Designing an antibody Fv against a DUF4926 protein

The target was a protein containing DUF4926, a domain of unknown function.

Target sequence: MNLLQAYEVVDSIYLLILDSAGKKALVVDTTDNGSVALLFETYEEETKVLNIAYNDRWNAIEVTVGVE

Starting design: VH: EVQLVESGGGLVQPGGSLRLSCAASGFTFRYYILSWVRQAPGKGLEWVATISIIGDKIYYLDSVKGRFTISRDSSKNTLYLQMNSLRAEDTAVYYCAPDRPGGFEYWGQGTLVTVSS VL: DIQMTQSPSSLSASVGDRVTITCKASQNISKYLAWYQQKPGKAPKTLIYLASNLATGVPSRFSGSGSGTDFTLTISSLQPEDFATYFCLQTYSDPLTFGQGTKVEIK

Here is the predicted structure of the unmutated complex.
């Protein structure tokens, strides 16, 4: 599964994007075009998704992405 | 320039009240879970309270539950802690703690609360 | 509640030594662990967030590793200014919990 596919199927207001290389964590507001634009400026659509989990504290879907 | 400024501390008698504020400048609290953390003189850090991004989830340290109220005002970019029925063990420096995933991003200098007769 | 067990409680080391401090969580906290440095009379300073990410302005001799329950802060070559107390913090779930701290003394 790639990042665009995950983005299209998640059903939450917030996403937490966690970088497997340890660079940064990104909070994405899926209702805000600027926030979504930053997501795809930061990671390519084809970026591999390593894990998806619910994060109760953030009320968000946690998406772990693989980067080289 | 990024700043966190905690204010509202002071000397108060047991049973008294104080209201702490934390104002952010150079960034907005948008997308932050916000916490208050305190440190008694010579002691470690202790979590006090947390408020979620939209304010729908609120958690308190057991010993302050019912006495302290955390709130946030996004229009003023400010976090609050209303402290009632203060006790000597509440004496500490209080820090505003804006959390982004994986930890508190910034620290201010804190505000000192002293509860003494 | 999640318990954070930090070890050692204190250590003495020489300038240039490699120093390792550990935190163990009582349950899986993913990568939601941070490391802080605090000197007497000062506010804490963020060293590491999300287990392994170096905060802005922190020297590259500091590094963090781990995921799940076992986490490590490493100082590759201890410097005189690294005399401080170090704390871990889990931010996976409320209540947030700190480790008890590790006091690092320079010989």
């Amino acid at each position: 599964m790639n990042l665009l596919q995950a983005y299209e199927v998640v059903d939450s207001i917030y996403l937490l994007i966690l970088d497997s290389a340890g660079k940064k964590a990104l909070v994405v507001d899926t209702t805000d075009n600027g926030s979504v634009a930053l997501l795809f400026e930061t990671y390519e659509e084809e970026t591999k998704v390593l894990n998806i989990a619910y994060n109760d504290r953030w009320n968000a879907i946690e998406v772990t992405v693989g980067v080289e | 320039e990024v700043q966190l400024v905690e204010s509202g501390g002071g000397l108060v008698q047991p049973g008294g009240s104080l209201r702490l504020s934390c104002a952010a400048s150079g960034f907005t609290f948008r997308y932050y879970i916000l916490s208050w953390v305190r440190q008694a003189p010579g002691k470690g850090l202790e979590w006090v309270a947390t408020i979620s991004i939209i304010g729908d989830k609120i958690y308190y340290l057991d010993s302050v539950k019912g006495r302290f109220t955390i709130s946030r005002d996004s229009s003023k970019n400010t976090l609050y802690l209303q402290m009632n029925s203060l006790r000597a063990e509440d004496t500490a420096v209080y820090y505003c703690a804006p959390d982004r995933p994986g930890g508190f991003e910034y620290w201010g200098q804190g505000t000192l609360v002293t509860v003494s007769s | 509640d999640i318990q954070m067990t930090q070890s050692p409680s204190s250590l003495s080391a020489s300038v240039g030594d490699r120093v390792t401090i550990t935190c163990k969580a009582s349950q899986n906290i993913s990568k939601y662990l941070a490391w802080y440095q605090q000197k007497p009379g000062k506010a804490p300073k963020t060293l590491i967030y999300l287990a392994s990410n170096l905060a802005t302005g922190v020297p590259s001799r500091f590094s963090g590793s781990g995921s799940g329950t076992d986490f490590t802060l490493t100082i590759s070559s201890l410097q005189p200014e690294d005399f401080a107390t170090y704390f871990c913090l889990q931010t996976y779930s409320d209540p947030l919990t700190f480790g008890q701290g590790t006091k690092v003394e320079i010989k």

The site spanned strand residues including Tyr14, Leu16, Val27, Asp29 and Glu62, a loop stretch from Gly22 to Ala25, and helical Asp56, Arg57 and Trp58. Numbering runs sequentially along each chain. Binder residues are marked VH or VL, and unmarked residues are the target's.

All structures and outcomes here were predicted by a model and remain unverified by experiment. Each mutant was built on and compared with the incumbent, the best design so far.

1. Swapping VH aspartate 99 to leucine, VL tyrosine 49 to serine and VL leucine 96 to valine was predicted to diminish binding greatly. In the incumbent, VH Asp99 formed a salt bridge with Arg57, VL Leu96 lay against that arginine, and VL Tyr49 hydrogen-bonded to the Lys23 backbone. The mutant had no reliable pose, but leucine cannot pair with a charge, and the shorter VL side chains may have fallen out of reach.

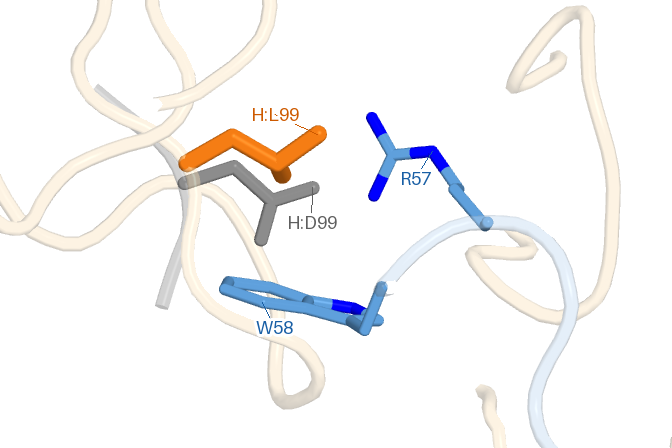
VH aspartate 99 to leucine, overlaid on the earlier pose near Arg57 and Trp58, with the old side chain gray, the new orange and target residues blue. Only one of the repeated predictions is pictured each time, with dashes for its possible hydrogen bonds; a bond that most other predictions lack is treated as absent in the text.

2. With VL tyrosine 32 to arginine and VL leucine 96 to arginine, predicted binding fell sharply. VL Tyr32 had hydrogen-bonded to Asn55 and Glu62. The model could not place this mutant with confidence; losing the tyrosine and bringing a positive charge beside Arg57 were both plausible causes.

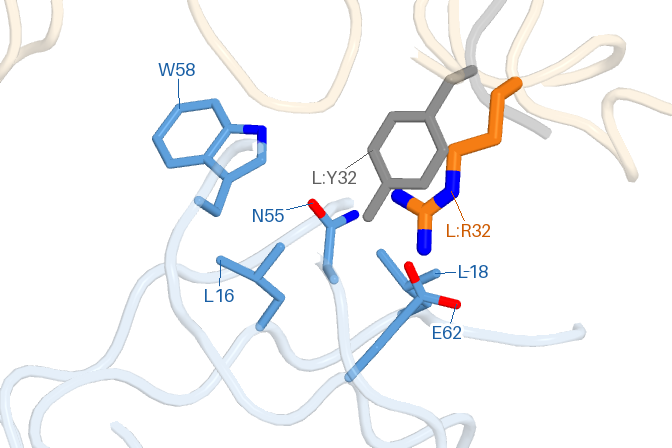
VL tyrosine 32 to arginine, overlaid on the earlier pose near Asn55 and Glu62.

3. VH isoleucine 53 to glutamate and VL aspartate 94 to lysine were together predicted to diminish binding severely. No dependable pose emerged. The first swap charged a position that had rested on the rings of Tyr14 and Trp58, while the second probably turned a salt bridge with Arg57 into repulsion.

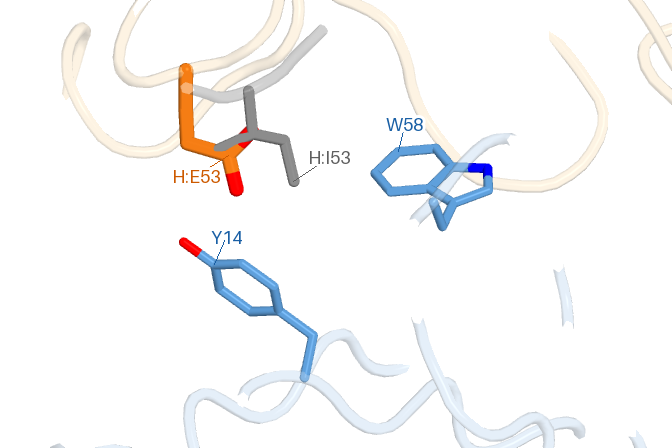
VH isoleucine 53 to glutamate, overlaid on the earlier pose near Tyr14 and Trp58.

4. Changing VH arginine 100 to phenylalanine and VH proline 101 to tryptophan was predicted to diminish binding. VH Arg100 had only grazed the target, whereas VH Pro101 nestled against Leu16, Ala25, Val27 and Trp58. The new pose was uncertain, though tryptophan may have been too bulky for that hydrophobic patch.

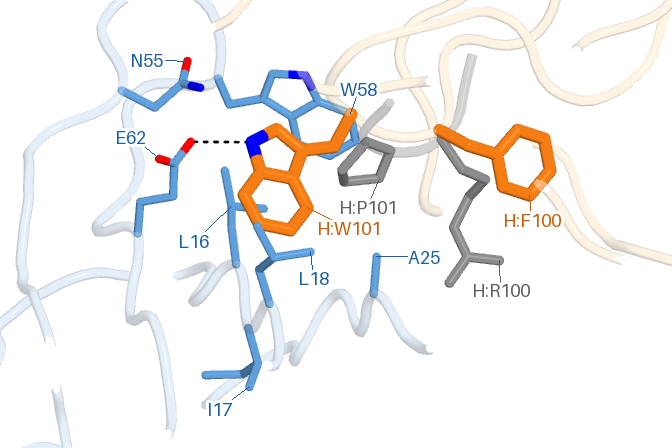
VH arginine 100 to phenylalanine and proline 101 to tryptophan, with Leu16, Ala25 and Trp58.

5. VH isoleucine 53 to methionine, VL aspartate 94 to tyrosine and VL leucine 96 to tyrosine brought a large predicted loss of binding. Methionine kept the position hydrophobic, but the VL swaps removed an acidic partner of Arg57 and may have crowded it with rings. Without a trustworthy pose, this remained conjecture.

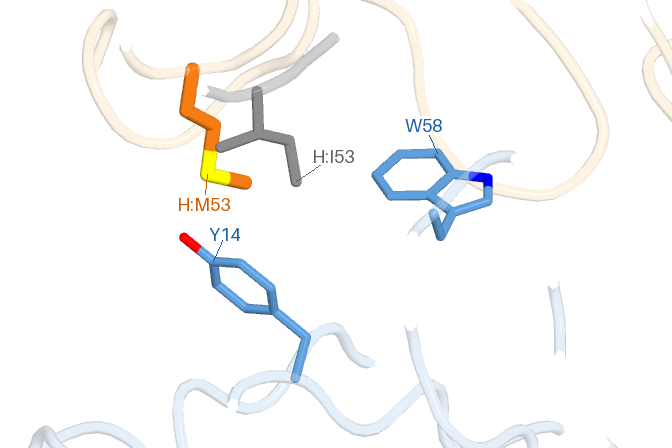
VH isoleucine 53 to methionine, overlaid on the earlier pose near Tyr14 and Trp58.

6. Three VH swaps, lysine 57 to arginine, arginine 100 to tyrosine and proline 101 to isoleucine, were predicted to boost binding. VH Tyr100 now lay on Ala25 and Val27 and hydrogen-bonded to the Val27 backbone, a suitable use of a ring with a polar tip. VH Arg57 kept the bond to the Asp56 backbone and also reached Asn59, while VH Ile101 covered the same patch as proline. This mutant became the incumbent.

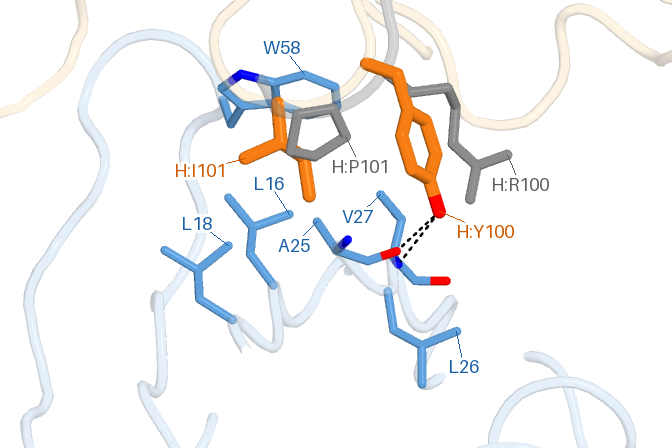
VH arginine 100 to tyrosine and proline 101 to isoleucine, with Leu16, Ala25, Val27 and Trp58.

7. Predicted binding rose with VH tyrosine 31 to phenylalanine and VH aspartate 99 to glutamate. VH Phe31 retained Tyr14 and Val27 and added Asp29, suggesting that the hydroxyl was dispensable. VH Glu99 preserved the Arg57 salt bridge with a longer side chain. Elsewhere, VL Thr91 gained a backbone hydrogen bond to Arg57, while VL Leu96 slipped off it. Both swaps were kept.

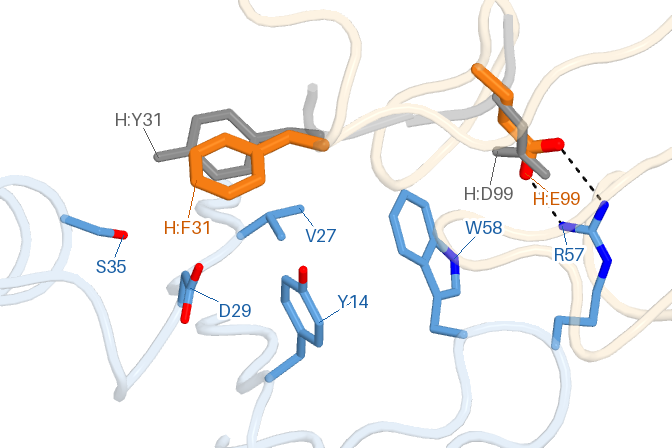
VH tyrosine 31 to phenylalanine and aspartate 99 to glutamate, with Tyr14, Val27, Asp29 and Arg57.

8. The pair VL asparagine 53 to proline and VL threonine 91 to glycine was predicted to diminish binding markedly. Proline touched Lys23 but could not donate asparagine's hydrogen bond to the Gly22 backbone. VL Gly91 lost the bond to Arg57; because that bond came from the main chain, added flexibility may have shifted the loop.

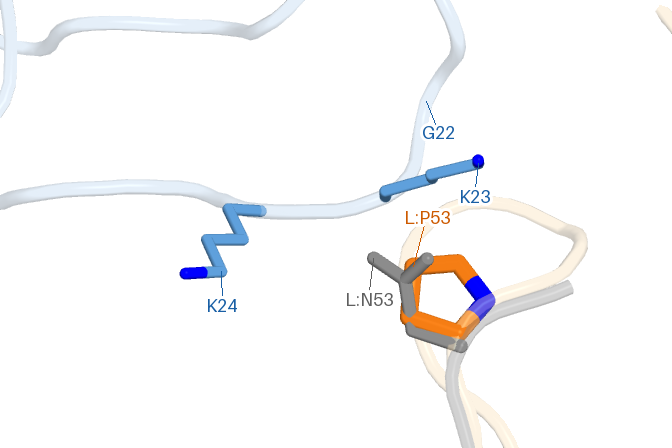
VL asparagine 53 to proline, beside Gly22, Lys23 and Lys24.

9. VH isoleucine 33 to leucine and VH isoleucine 53 to leucine gave a predicted boost in binding. VH Leu33 kept Trp58 but left Arg57, which VL Leu96 touched again. VH Leu53 still met Tyr14 and Trp58, and VH Arg57 gained a hydrogen bond to Asn59. Leucine's different branching perhaps fitted the aromatic surface better. Both swaps were carried forward.

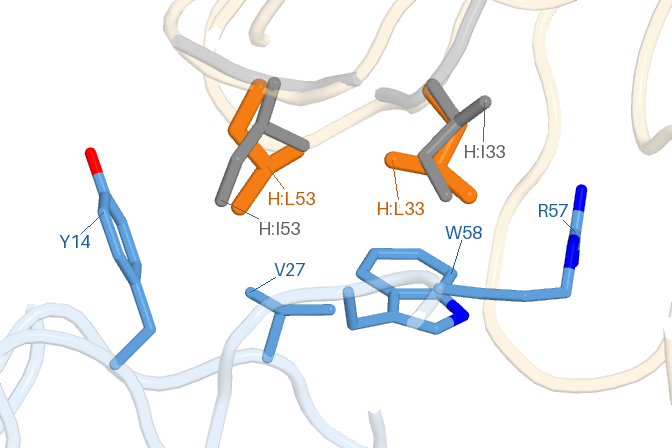
VH isoleucines 33 and 53 to leucine, with Tyr14, Arg57 and Trp58.

10. Swapping VH tyrosine 59 to phenylalanine and VH isoleucine 101 to valine left predicted binding essentially unchanged. VH Phe59 traded a hydrogen bond to Asp56 for packing on Arg57. The smaller valine kept only Ala25 and Trp58, while VH Ile54 picked up Tyr14. Gains may have offset losses, and the incumbent stayed.

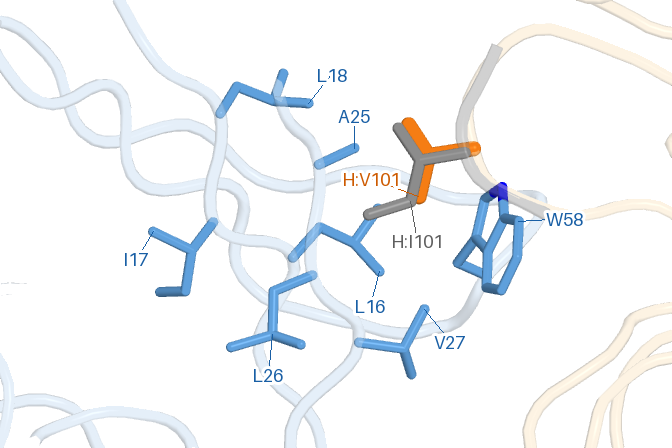
VH isoleucine 101 to valine, with Leu16, Ala25, Val27 and Trp58.

11. VH leucine 53 to phenylalanine, with VL threonine 91 to leucine, was predicted to diminish binding. Despite its size, phenylalanine left Trp58 and only brushed Tyr14, so shape seemed to matter more than bulk. VL Leu91 lost the backbone bond to Arg57, and VH Ile101 came away from Leu26 and Trp58.

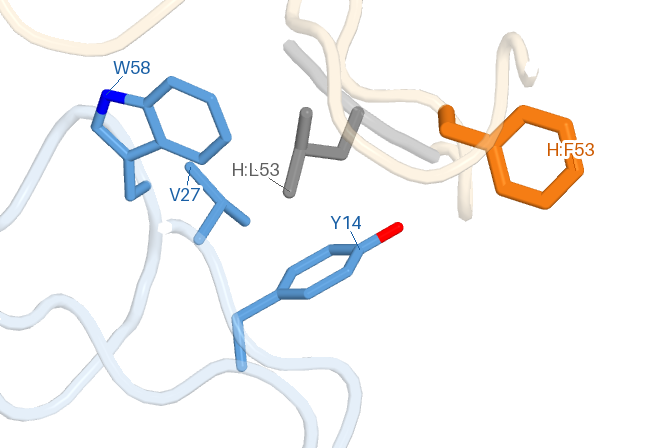
VH leucine 53 to phenylalanine, with Tyr14, Val27 and Trp58.

12. After VL serine 52 to tyrosine and VL leucine 96 to tryptophan, predicted binding dropped steeply. VL Tyr52, like serine, hardly met the target. VL Trp96 still lay on Arg57, which gained a hydrogen bond from VH Thr50 but lost the one from VL Thr91. The larger ring may have disturbed this cluster, although the contacts did not explain so large a fall.

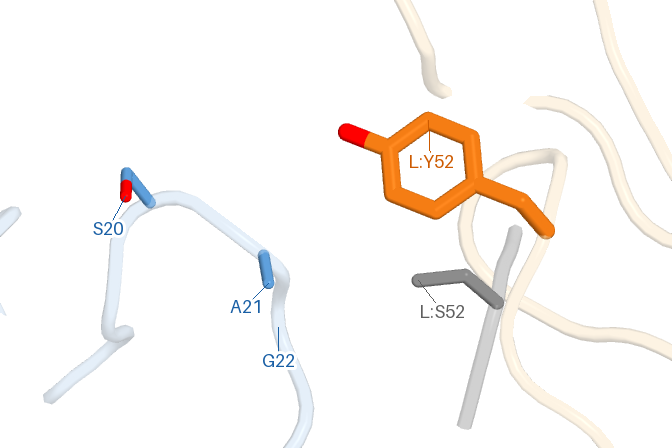
VL serine 52 to tyrosine, near Ser20, Ala21 and Gly22.

13. VH glutamate 99 to aspartate, VL tyrosine 92 to arginine and VL aspartate 94 to alanine were predicted to diminish binding substantially. VH Asp99 still paired with Arg57, and VL Arg92 made a new salt bridge with Glu62. However, VL Ala94 gave up both packing and charge pairing with Arg57, and VH Arg57 lost its bond to the Asp56 backbone. The new bridge apparently could not compensate.

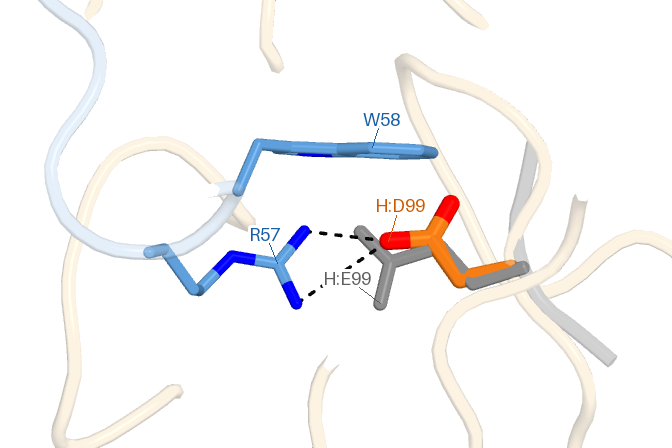
VH glutamate 99 to aspartate, with Arg57 and Trp58.

14. VH isoleucine 101 to aspartate and VL leucine 96 to lysine caused a large predicted loss of binding. No credible pose was found. Aspartate would have had to shed water against the hydrophobic patch that isoleucine covered, and lysine probably repelled Arg57.

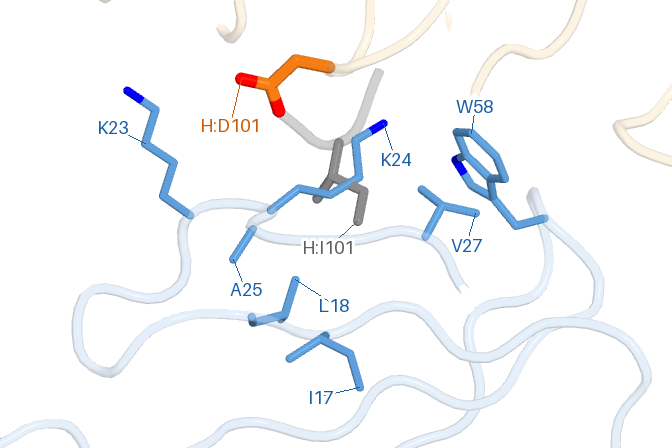
VH isoleucine 101 to aspartate, with Leu18, Ala25, Val27 and Trp58.

15. Together, VH isoleucine 101 to proline, VL tyrosine 49 to asparagine and VL aspartate 94 to glutamate were predicted to boost binding. The restored proline lost Leu18 and Leu26 but held the central patch, and its rigidity may have helped VH Tyr100 settle onto Lys24 and Ala25. VL Glu94 kept the Arg57 salt bridge. VL Asn49 made no lasting contact, but the tyrosine had by then only skimmed Lys23. All three swaps were kept.

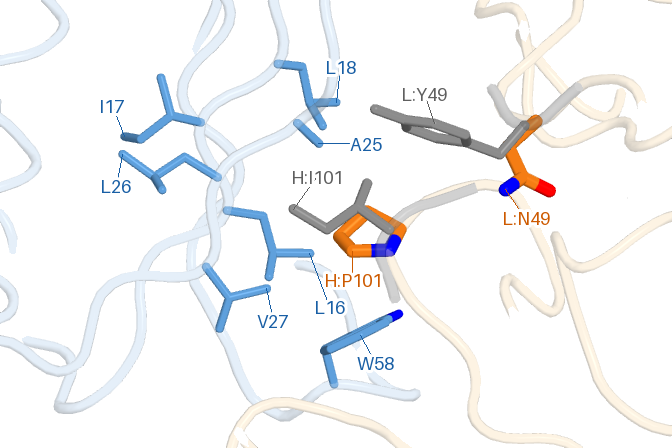
VH isoleucine 101 to proline and VL tyrosine 49 to asparagine, with Leu16, Ala25, Val27 and Trp58.

Mutant 15 was the best overall, with a confidently modelled interface and far stronger predicted binding than the start. It differed at VH Phe31, Leu33, Leu53, Arg57, Glu99 and Tyr100, and at VL Asn49 and Glu94.

Final design: VH: EVQLVESGGGLVQPGGSLRLSCAASGFTFRFYLLSWVRQAPGKGLEWVATISLIGDRIYYLDSVKGRFTISRDSSKNTLYLQMNSLRAEDTAVYYCAPEYPGGFEYWGQGTLVTVSS VL: DIQMTQSPSSLSASVGDRVTITCKASQNISKYLAWYQQKPGKAPKTLINLASNLATGVPSRFSGSGSGTDFTLTISSLQPEDFATYFCLQTYSEPLTFGQGTKVEIK

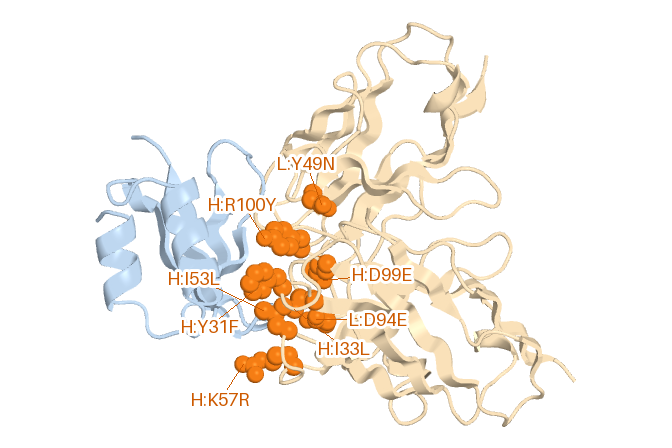
The final complex, with the target pale blue, the binder pale orange and side chains changed from the start as orange spheres.

Because swaps always came in groups, the lessons for single positions were inferences. The predictions favored surrounding the target's Arg57 with acids at VH 99 and VL 94, a modest leucine at VL 96 and the backbone of VL Thr91. On the hydrophobic face formed by Tyr14, Leu16, Ala25, Val27 and Trp58, they favored leucines at VH 33 and 53, aromatic rings at VH 31 and 100, and a compact nonpolar residue at VH 101. Polar partners completed the rim: VH Arg30 for Asp29, VH Arg57 for Asp56, VL Tyr32 for Asn55 and Glu62, and VL Asn53 for Gly22.

The predictions argued against losing either acid, placing positive charge at VL 94 or 96, putting acids on the hydrophobic face, or fitting large rings into VH 53, VH 101 or VL 96.